# Minibinder variants against inosine-5'-monophosphate dehydrogenase

The target is inosine-5'-monophosphate dehydrogenase from the Asgard group, possibly a single domain of it.

Target sequence: MKVRDFMTALIMTAEEDTLVVDAAKLMAAEDIGSLLITKADVLAGMITRREVIGAQLLSEESFQSLRVEDIMTTPVVTIGPEADIGQAIALMNQTGKHHIPVIEGNDIIGLVAATDIIRVLATMKLIADGAPLGED

Starting binder sequence: EEYIEIPVKVKVNENGSIVFSEKPVPVSEAEKILDEQMKKAEEYKNSPKYKKSYQMMMRILSSAKRRLKALQ

Predicted structure:
């Protein structure tokens, strides 16, 4: 199974000068676990709820003025769409990252979250057991 | 002046994935920007290849319009 077959096809990006407060509101409103950070349309970093929570705990006053570039994870570990699920699992285990952007050439084309892998493995077990599948 | 984070650019990749580029804009300008993105999304409405992409684009753009309405 290739990364392109199970990756999250919805990618939210924000520019590096976005306020952390605004990024957090967007992530909550759209129920997304990660936001990719770009500089001039090029992937520059990533933030997750962990980065946002960590920033908020440091200083309430400073939090309102922080920009995503101040707290984002960089460099970003990425994977190609032709990598298989085993390669994605190995990369997550090796790096400790739970969200990996999928890049093809210079394009951001997807995102693999650890929850995507869990969902795929659970679905594969249900198919192997002969259970009917719900809608994906 | 009040600002809202909305998709100002939406890119549909050849494989059907969608990149939403979010940016803060003045609330007074947001509805026009969202309407323009919805109009651009309409080009995919009748494409069998991009049907899911269209549905996702409209879901996210409609969500942004609801967030905008809540500020007004």
């Amino acid at each position: 199974m290739k990364v392109r077959d199970f990756m999250t096809a919805l990618i939210m990006t924000a520019e590096e000068d976005t306020l952390v407060v605004d990024a957090a509101k967007l992530m909550a409103a759209e129920d997304i676990g990660s936001l990719l950070i770009t500089k001039a349309d090029v992937l520059a970093g990533m933030i997750t709820r962990r980065e946002v929570i960590g920033a908020q705990l440091l200083s309430e006053e400073s939090f309102q003025s922080l920009r995503v570039e101040d707290i984002m994870t960089t460099p970003v570990v990425t994977i190609g769409p032709e990598a298989d699920i085993g390669q994605a699992i190995a990369l997550m285990n090796q790096t400790g990252k739970h969200h990996i952007p999928v890049i093809e050439g210079n394009d951001i084309i997807g995102l693999v979250a650890a929850t995507d892998i869990i969902r795929v493995l659970a679905t594969m077990k249900l198919i192997a057991d002969g259970a009917p599948l719900g809608e994906d | 002046e009040e600002y809202i984070e909305i998709p100002v650019k939406v890119k549909v990749n050849e494989n059907g994935s969608i990149v939403f580029s979010e940016k803060p804009v003045p609330v007074s300008e947001a509805e026009k920007i969202l309407d323009e993105q919805m109009k651009k999304a309409e080009e995919y409405k009748n494409s069998p290849k991009y049907k899911k992409s269209y549905q996702m684009m409209m879901r996210i753009l409609s969500s942004a319009k609801r967030r905008l309405k809540a500020l007004q």

All structures and binding effects here come from computation, not measurement.

## Step 1: Q55->R

The Q55->R form of the binder is predicted to grip the target less tightly than the reference, the best design so far, which here is the starting sequence. Q55, in the binder's second helix, has no steady target contact. The arginine variant cannot be placed on the target with confidence, so contacts do not explain the loss. Q55 stays.

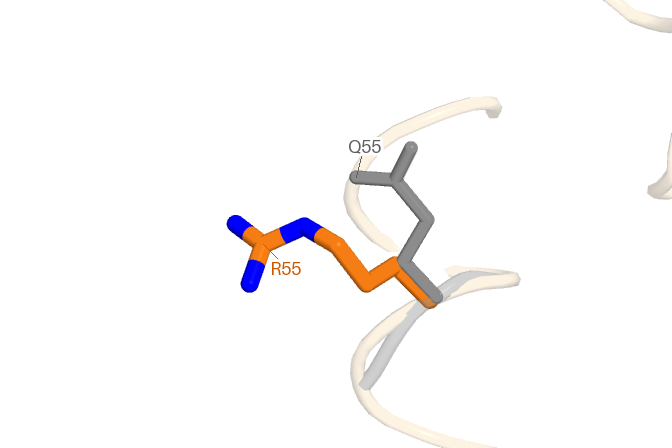
Q55->R overlaid on the reference pose, with the old side chain gray and the new one orange; target residues, blue in other close-ups, are too distant to appear. Dashes in these pictures mark polar contacts in a single prediction; the description keeps to bonds found in a majority of the models.

## Step 2: K23->Q

Think of K23->Q as a predicted downgrade to binding. K23, on the binder's second strand, grazes target E15, and the glutamine variant has no reliable modelled position. Losing a positive charge near that acid may be the cost. The change is dropped.

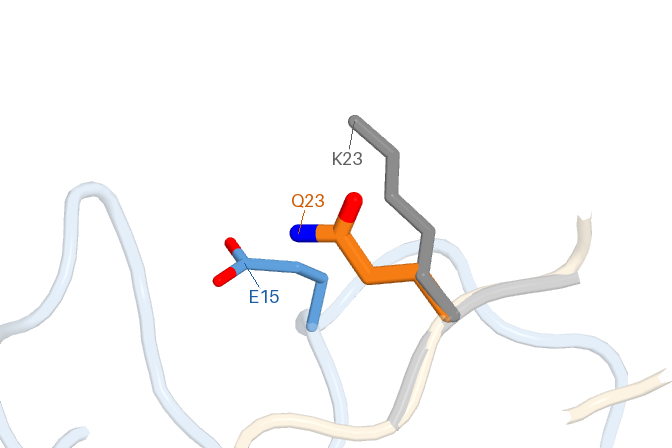
K23->Q beside target E15.

## Step 3: N15->L

If N15->L goes ahead, the reference is expected to remain the better binder. N15 lies in a binder loop, in light contact with target M7 and I109. Leucine would seem to suit these nonpolar neighbors, but the variant's placement is too uncertain to show any such packing. N15 stays.

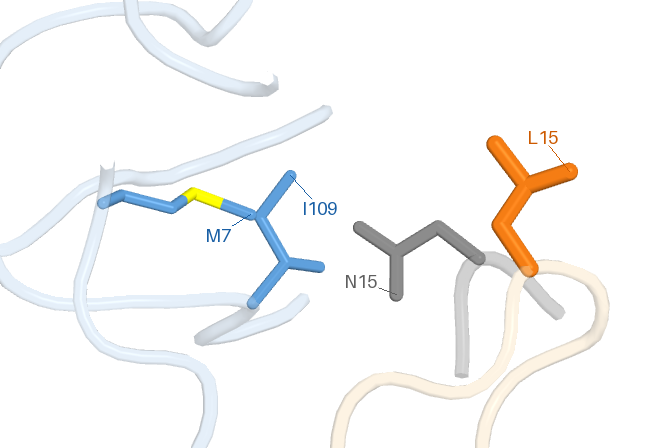
N15->L overlaid on the reference pose, with target M7 and I109.

## Step 4: N15->F

Predicted affinity for the target decreases following N15->F. An aromatic ring replaces the small amide near target M7 and I109, and no dependable binding arrangement emerges. Bulk or lost polarity could explain both this result and the leucine one. The reference is unchanged.

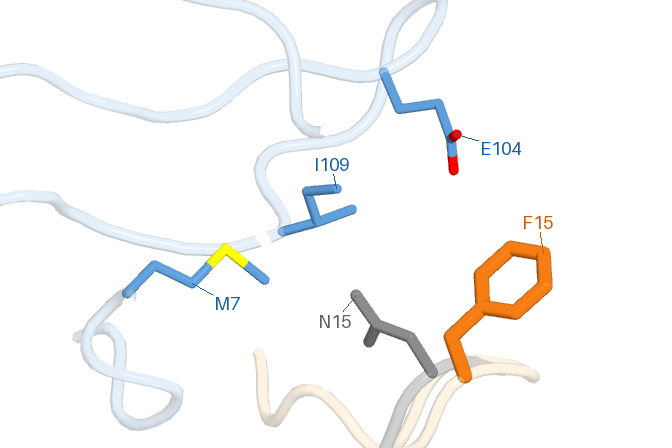
N15->F overlaid on the reference pose, with target M7, E104 and I109.

## Step 5: S21->P

S21->P, applied to the reference, yields a looser binder in the prediction. Binder S21 only brushes target T13, but it sits between F20 and E22, whose backbones hydrogen-bond to the target's strand. The variant's position is unresolved. Proline lacks a backbone NH and restricts the chain's shape, so it plausibly distorts this pairing. S21 stays.

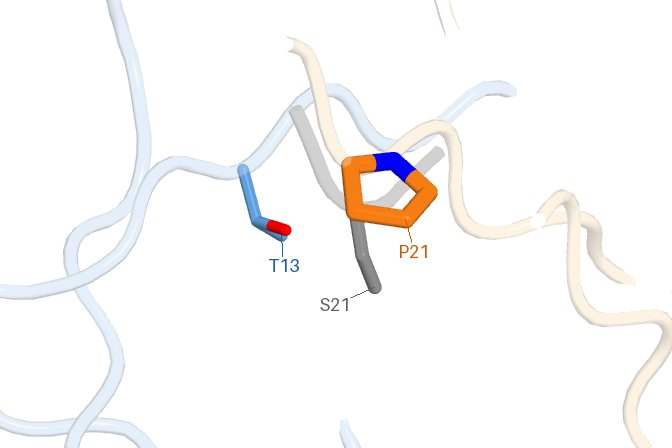
S21->P beside target T13.

## Step 6: N13->V

With N13->V, the binder is expected to bind the target less readily. N13, on the binder's first strand, hydrogen-bonds to the backbone of target I108. A valine side chain cannot make that bond, which may be why the variant finds no convincing fit. N13 stays.

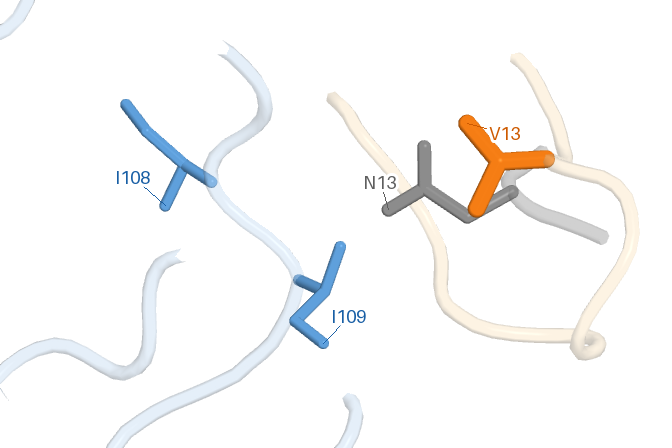
N13->V overlaid on the reference pose, with target I108 and I109.

## Step 7: N15->Q

The N15->Q form grips the target less tightly in the model. Glutamine keeps the amide near target M7 and I109, yet placement is again uncertain, so lost polarity cannot explain every result here. Leucine, phenylalanine and glutamine are all larger than asparagine, and the loop may depend on its size or its ease in forming turns. N15 stays.

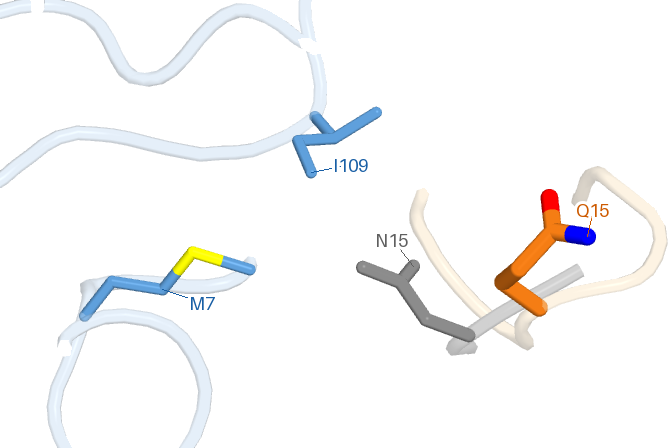
N15->Q overlaid on the reference pose, with target M7 and I109.

## Step 8: E22->F

Think of E22->F as a large upgrade to predicted binding. On the binder's second strand, both residues rest against target M12 and L26 and pair backbone to backbone with target T13. The likely difference is that a hydrophobic ring suits this nonpolar patch far better than a carboxylate, which is costly to shield from water. Binder S21 also gains a hydrogen bond to target T13. This variant becomes the reference.

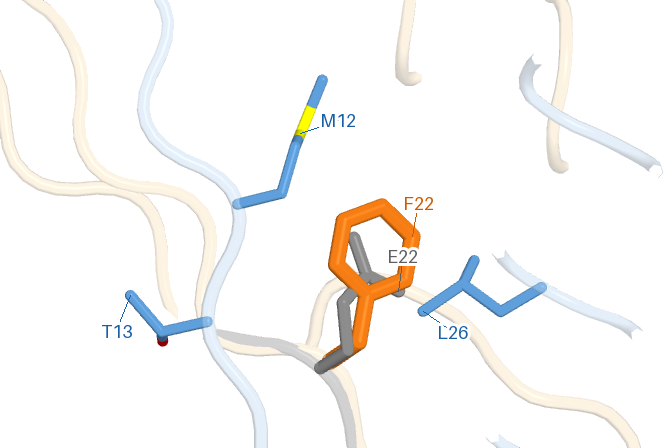
E22->F with target M12, T13 and L26.

## Step 9: E5->Q

If E5->Q goes ahead, the reference is expected to be roughly matched as a binder. E5, on the binder's first strand, lies against target D22 and L26, its negative charge close to that of D22. Glutamine keeps the packing and removes the like charge, which alone appears to bring little. The change is not kept.

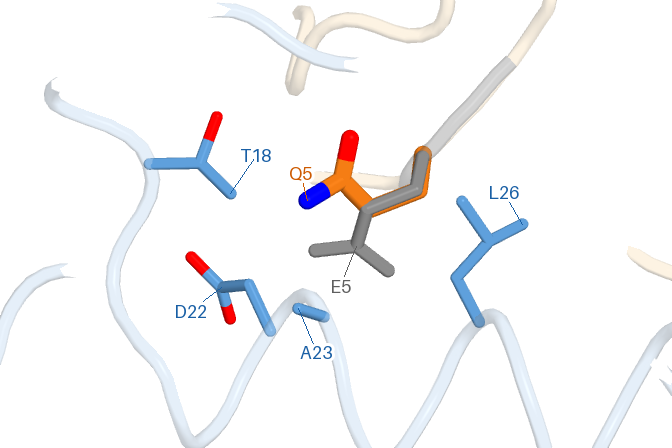
E5->Q with target T18, D22, A23 and L26.

## Step 10: I18->V

Computed affinity increases over the reference following I18->V. This second-strand binder position keeps its backbone hydrogen bonds with target A9 and I11, while the shorter side chain gives up packing against target L10. Elsewhere, binder M56 gains contact with target A9, and binder I60 loses contact with target M12. Valine may let the strand and helix settle differently, though the contacts do not clearly explain the gain. V18 joins F22 in the reference.

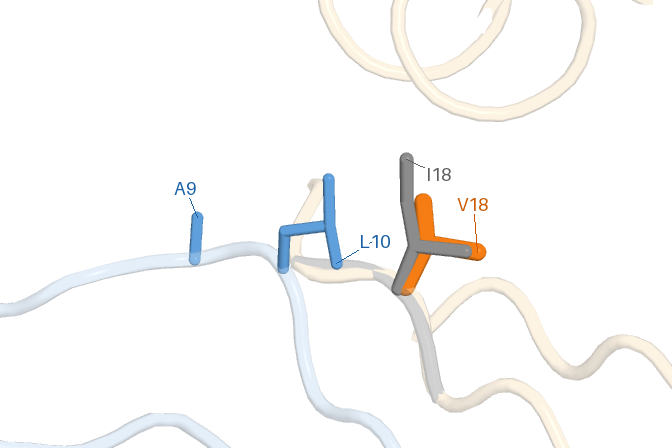
I18->V with target A9 and L10.

## Step 11: F22->M

F22->M yields a binder predicted to be about equivalent to the reference. Methionine still covers target M12 and L26 and keeps the backbone pairing with target T13, although binder F20 and S21 each lose a hydrogen bond to T13. Hydrophobic character therefore seems to matter more here than aromaticity. F22 stays.

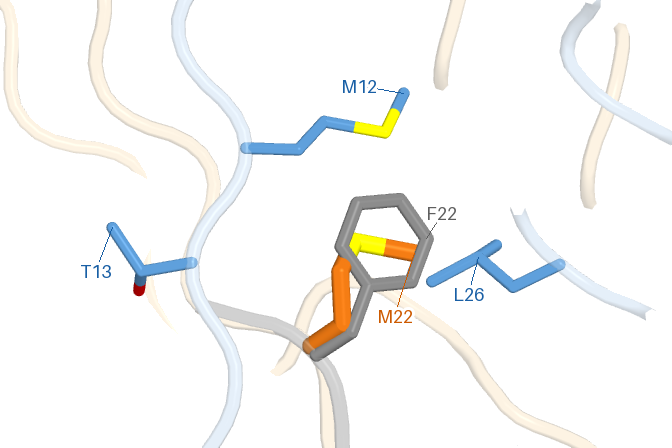
F22->M with target M12, T13 and L26.

## Step 12: K23->R

With K23->R, the binder is modelled to bind much as before. Where binder K23 only skims target E15, arginine lies against it and forms a salt bridge, perhaps too exposed to water to add much. Together with the earlier glutamine result, this suggests that either positive residue serves. K23 stays.

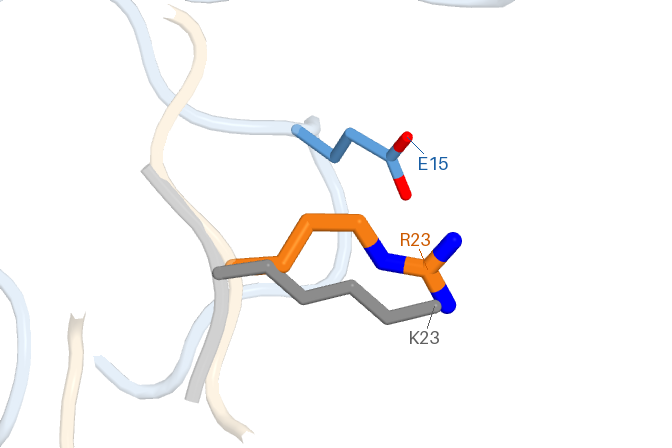
K23->R beside target E15.

## Step 13: R59->V

The R59->V form is predicted to grip the target about as tightly as the reference. R59, in the binder's second helix, has only marginal contact with target L10. Valine makes no lasting target contact, while binder I60 regains its packing against target M12. Position 59 appears peripheral, and the change is not kept.

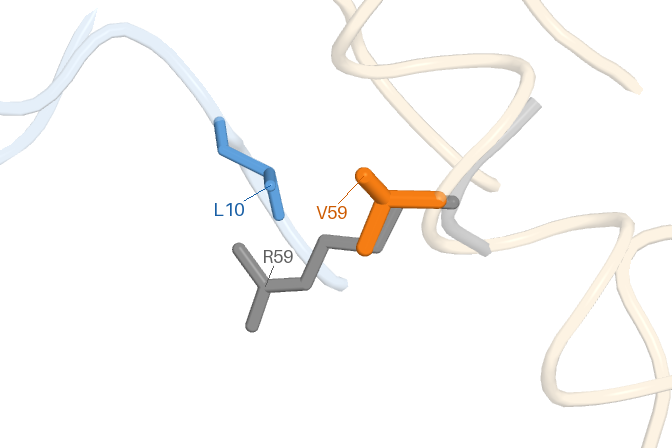
R59->V with target L10.

## Step 14: F20->M

Think of F20->M as neutral for predicted binding. F20, on the binder's second strand, covers target L10 and M12. Methionine keeps L10 and the backbone pairing with target I11 and T13, but loses M12 and a further hydrogen bond to T13. Binder V18 now reaches target L10 and binder I60 reaches target M12, which may compensate. F20 stays.

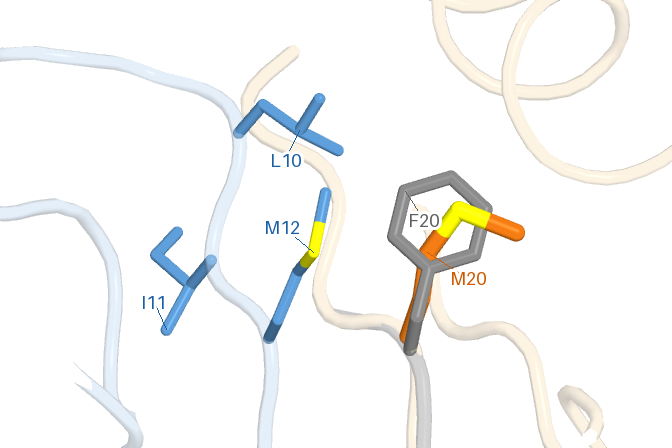
F20->M with target L10, I11 and M12.

## Step 15: E5->M

If E5->M goes ahead, the reference is expected to be outperformed as a binder. In the current reference, binder E5 sits against the like-charged target D22. Methionine removes that charge and lies across target T18, D22 and L26. Since glutamine also removed the charge, without benefit in an earlier reference, the broader nonpolar packing probably makes the difference. M5 is carried forward with V18 and F22.

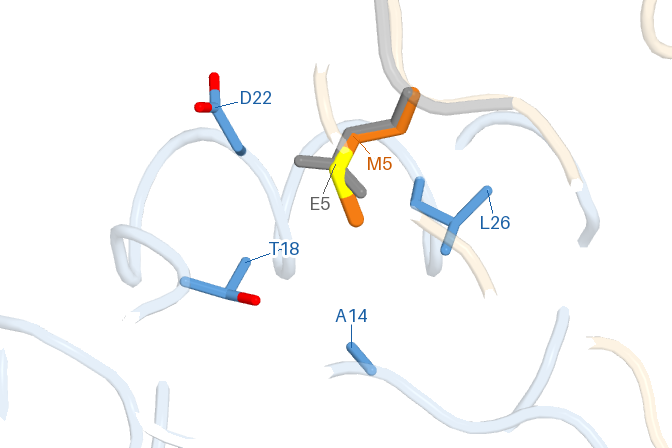
E5->M with target A14, T18, D22 and L26.

## Step 16: R59->L

Predicted affinity is essentially maintained following R59->L. Leucine at this binder helix position, like arginine, only grazes target L10. As with valine, a nonpolar side chain seems to find too little target surface to cover. R59 stays.

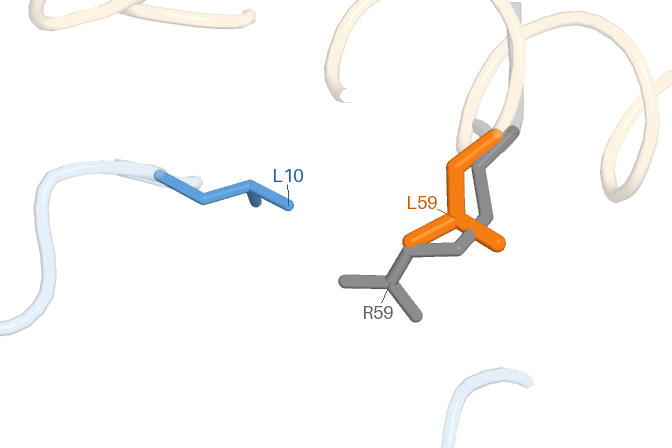
R59->L with target L10.

## Step 17: F22->M

F22->M, applied to the reference that now carries M5, yields a binder of about the same computed strength. Methionine keeps the backbone pairing and rests against target T13 as well as M12 and L26. Binder I60 gains contact with target M12, while binder F20 loses a hydrogen bond to target T13. Either hydrophobic residue again appears to suit the patch, and F22 stays.

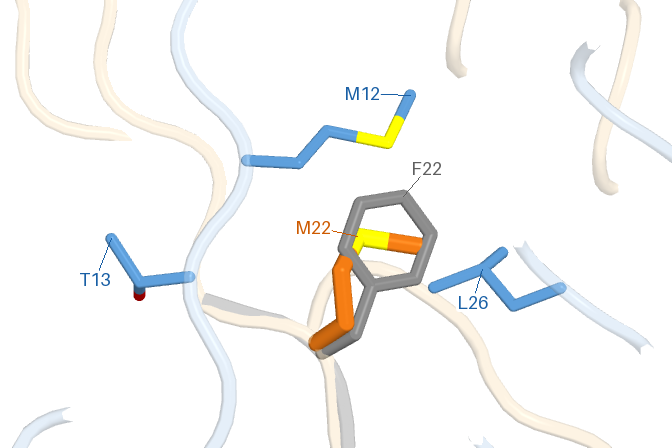
F22->M with target M12, T13 and L26.

## Final design: E5->M + I18->V + E22->F

The best design overall carries E5->M + I18->V + E22->F. It is predicted to bind far better than the start, and its interface is modelled with confidence.

Final binder sequence: EEYIMIPVKVKVNENGSVVFSFKPVPVSEAEKILDEQMKKAEEYKNSPKYKKSYQMMMRILSSAKRRLKALQ

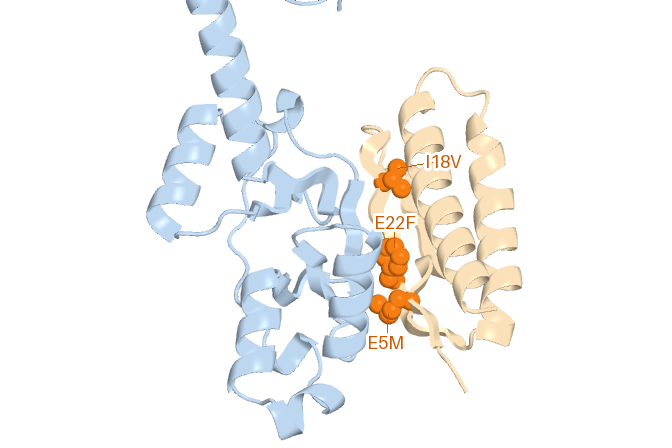
The whole final complex, with the target pale blue, the binder pale orange and the side chains of E5->M + I18->V + E22->F as orange spheres.

## What this target wants from a binder

The predictions favor a binder strand that pairs with target A9, I11 and T13 through the backbones of binder positions 18, 20 and 22. The largest gain comes at position 22, where phenylalanine replaces an acid over target M12 and L26; methionine does about as well. Position 20 also accepts either residue against target L10, and position 18 favors valine over isoleucine. At binder position 5, methionine across target T18, D22 and L26 helps where glutamine makes little difference.

Around this core, the modelled binder covers target L10 with M56 and I60, and hydrogen-bonds through N13 and S17 to the backbones of target I108 and I109. Binder K9, K11 and R67 form salt bridges with target D41, D107 and E30, respectively, and binder S63 also hydrogen-bonds to E30. Of these binder residues only N13 is varied, so the importance of the others is untested. Binder position 23 takes lysine or arginine, and position 59 tolerates arginine, valine or leucine.

The predictions disfavor acidic residues at binder positions 5 and 22, proline at 21 within the paired strand, valine at 13, larger replacements for N15, glutamine at 23 and arginine at 55. Apart from the acids, these cautions rest on variants of the starting design that cannot be placed reliably, so their structural causes remain uncertain.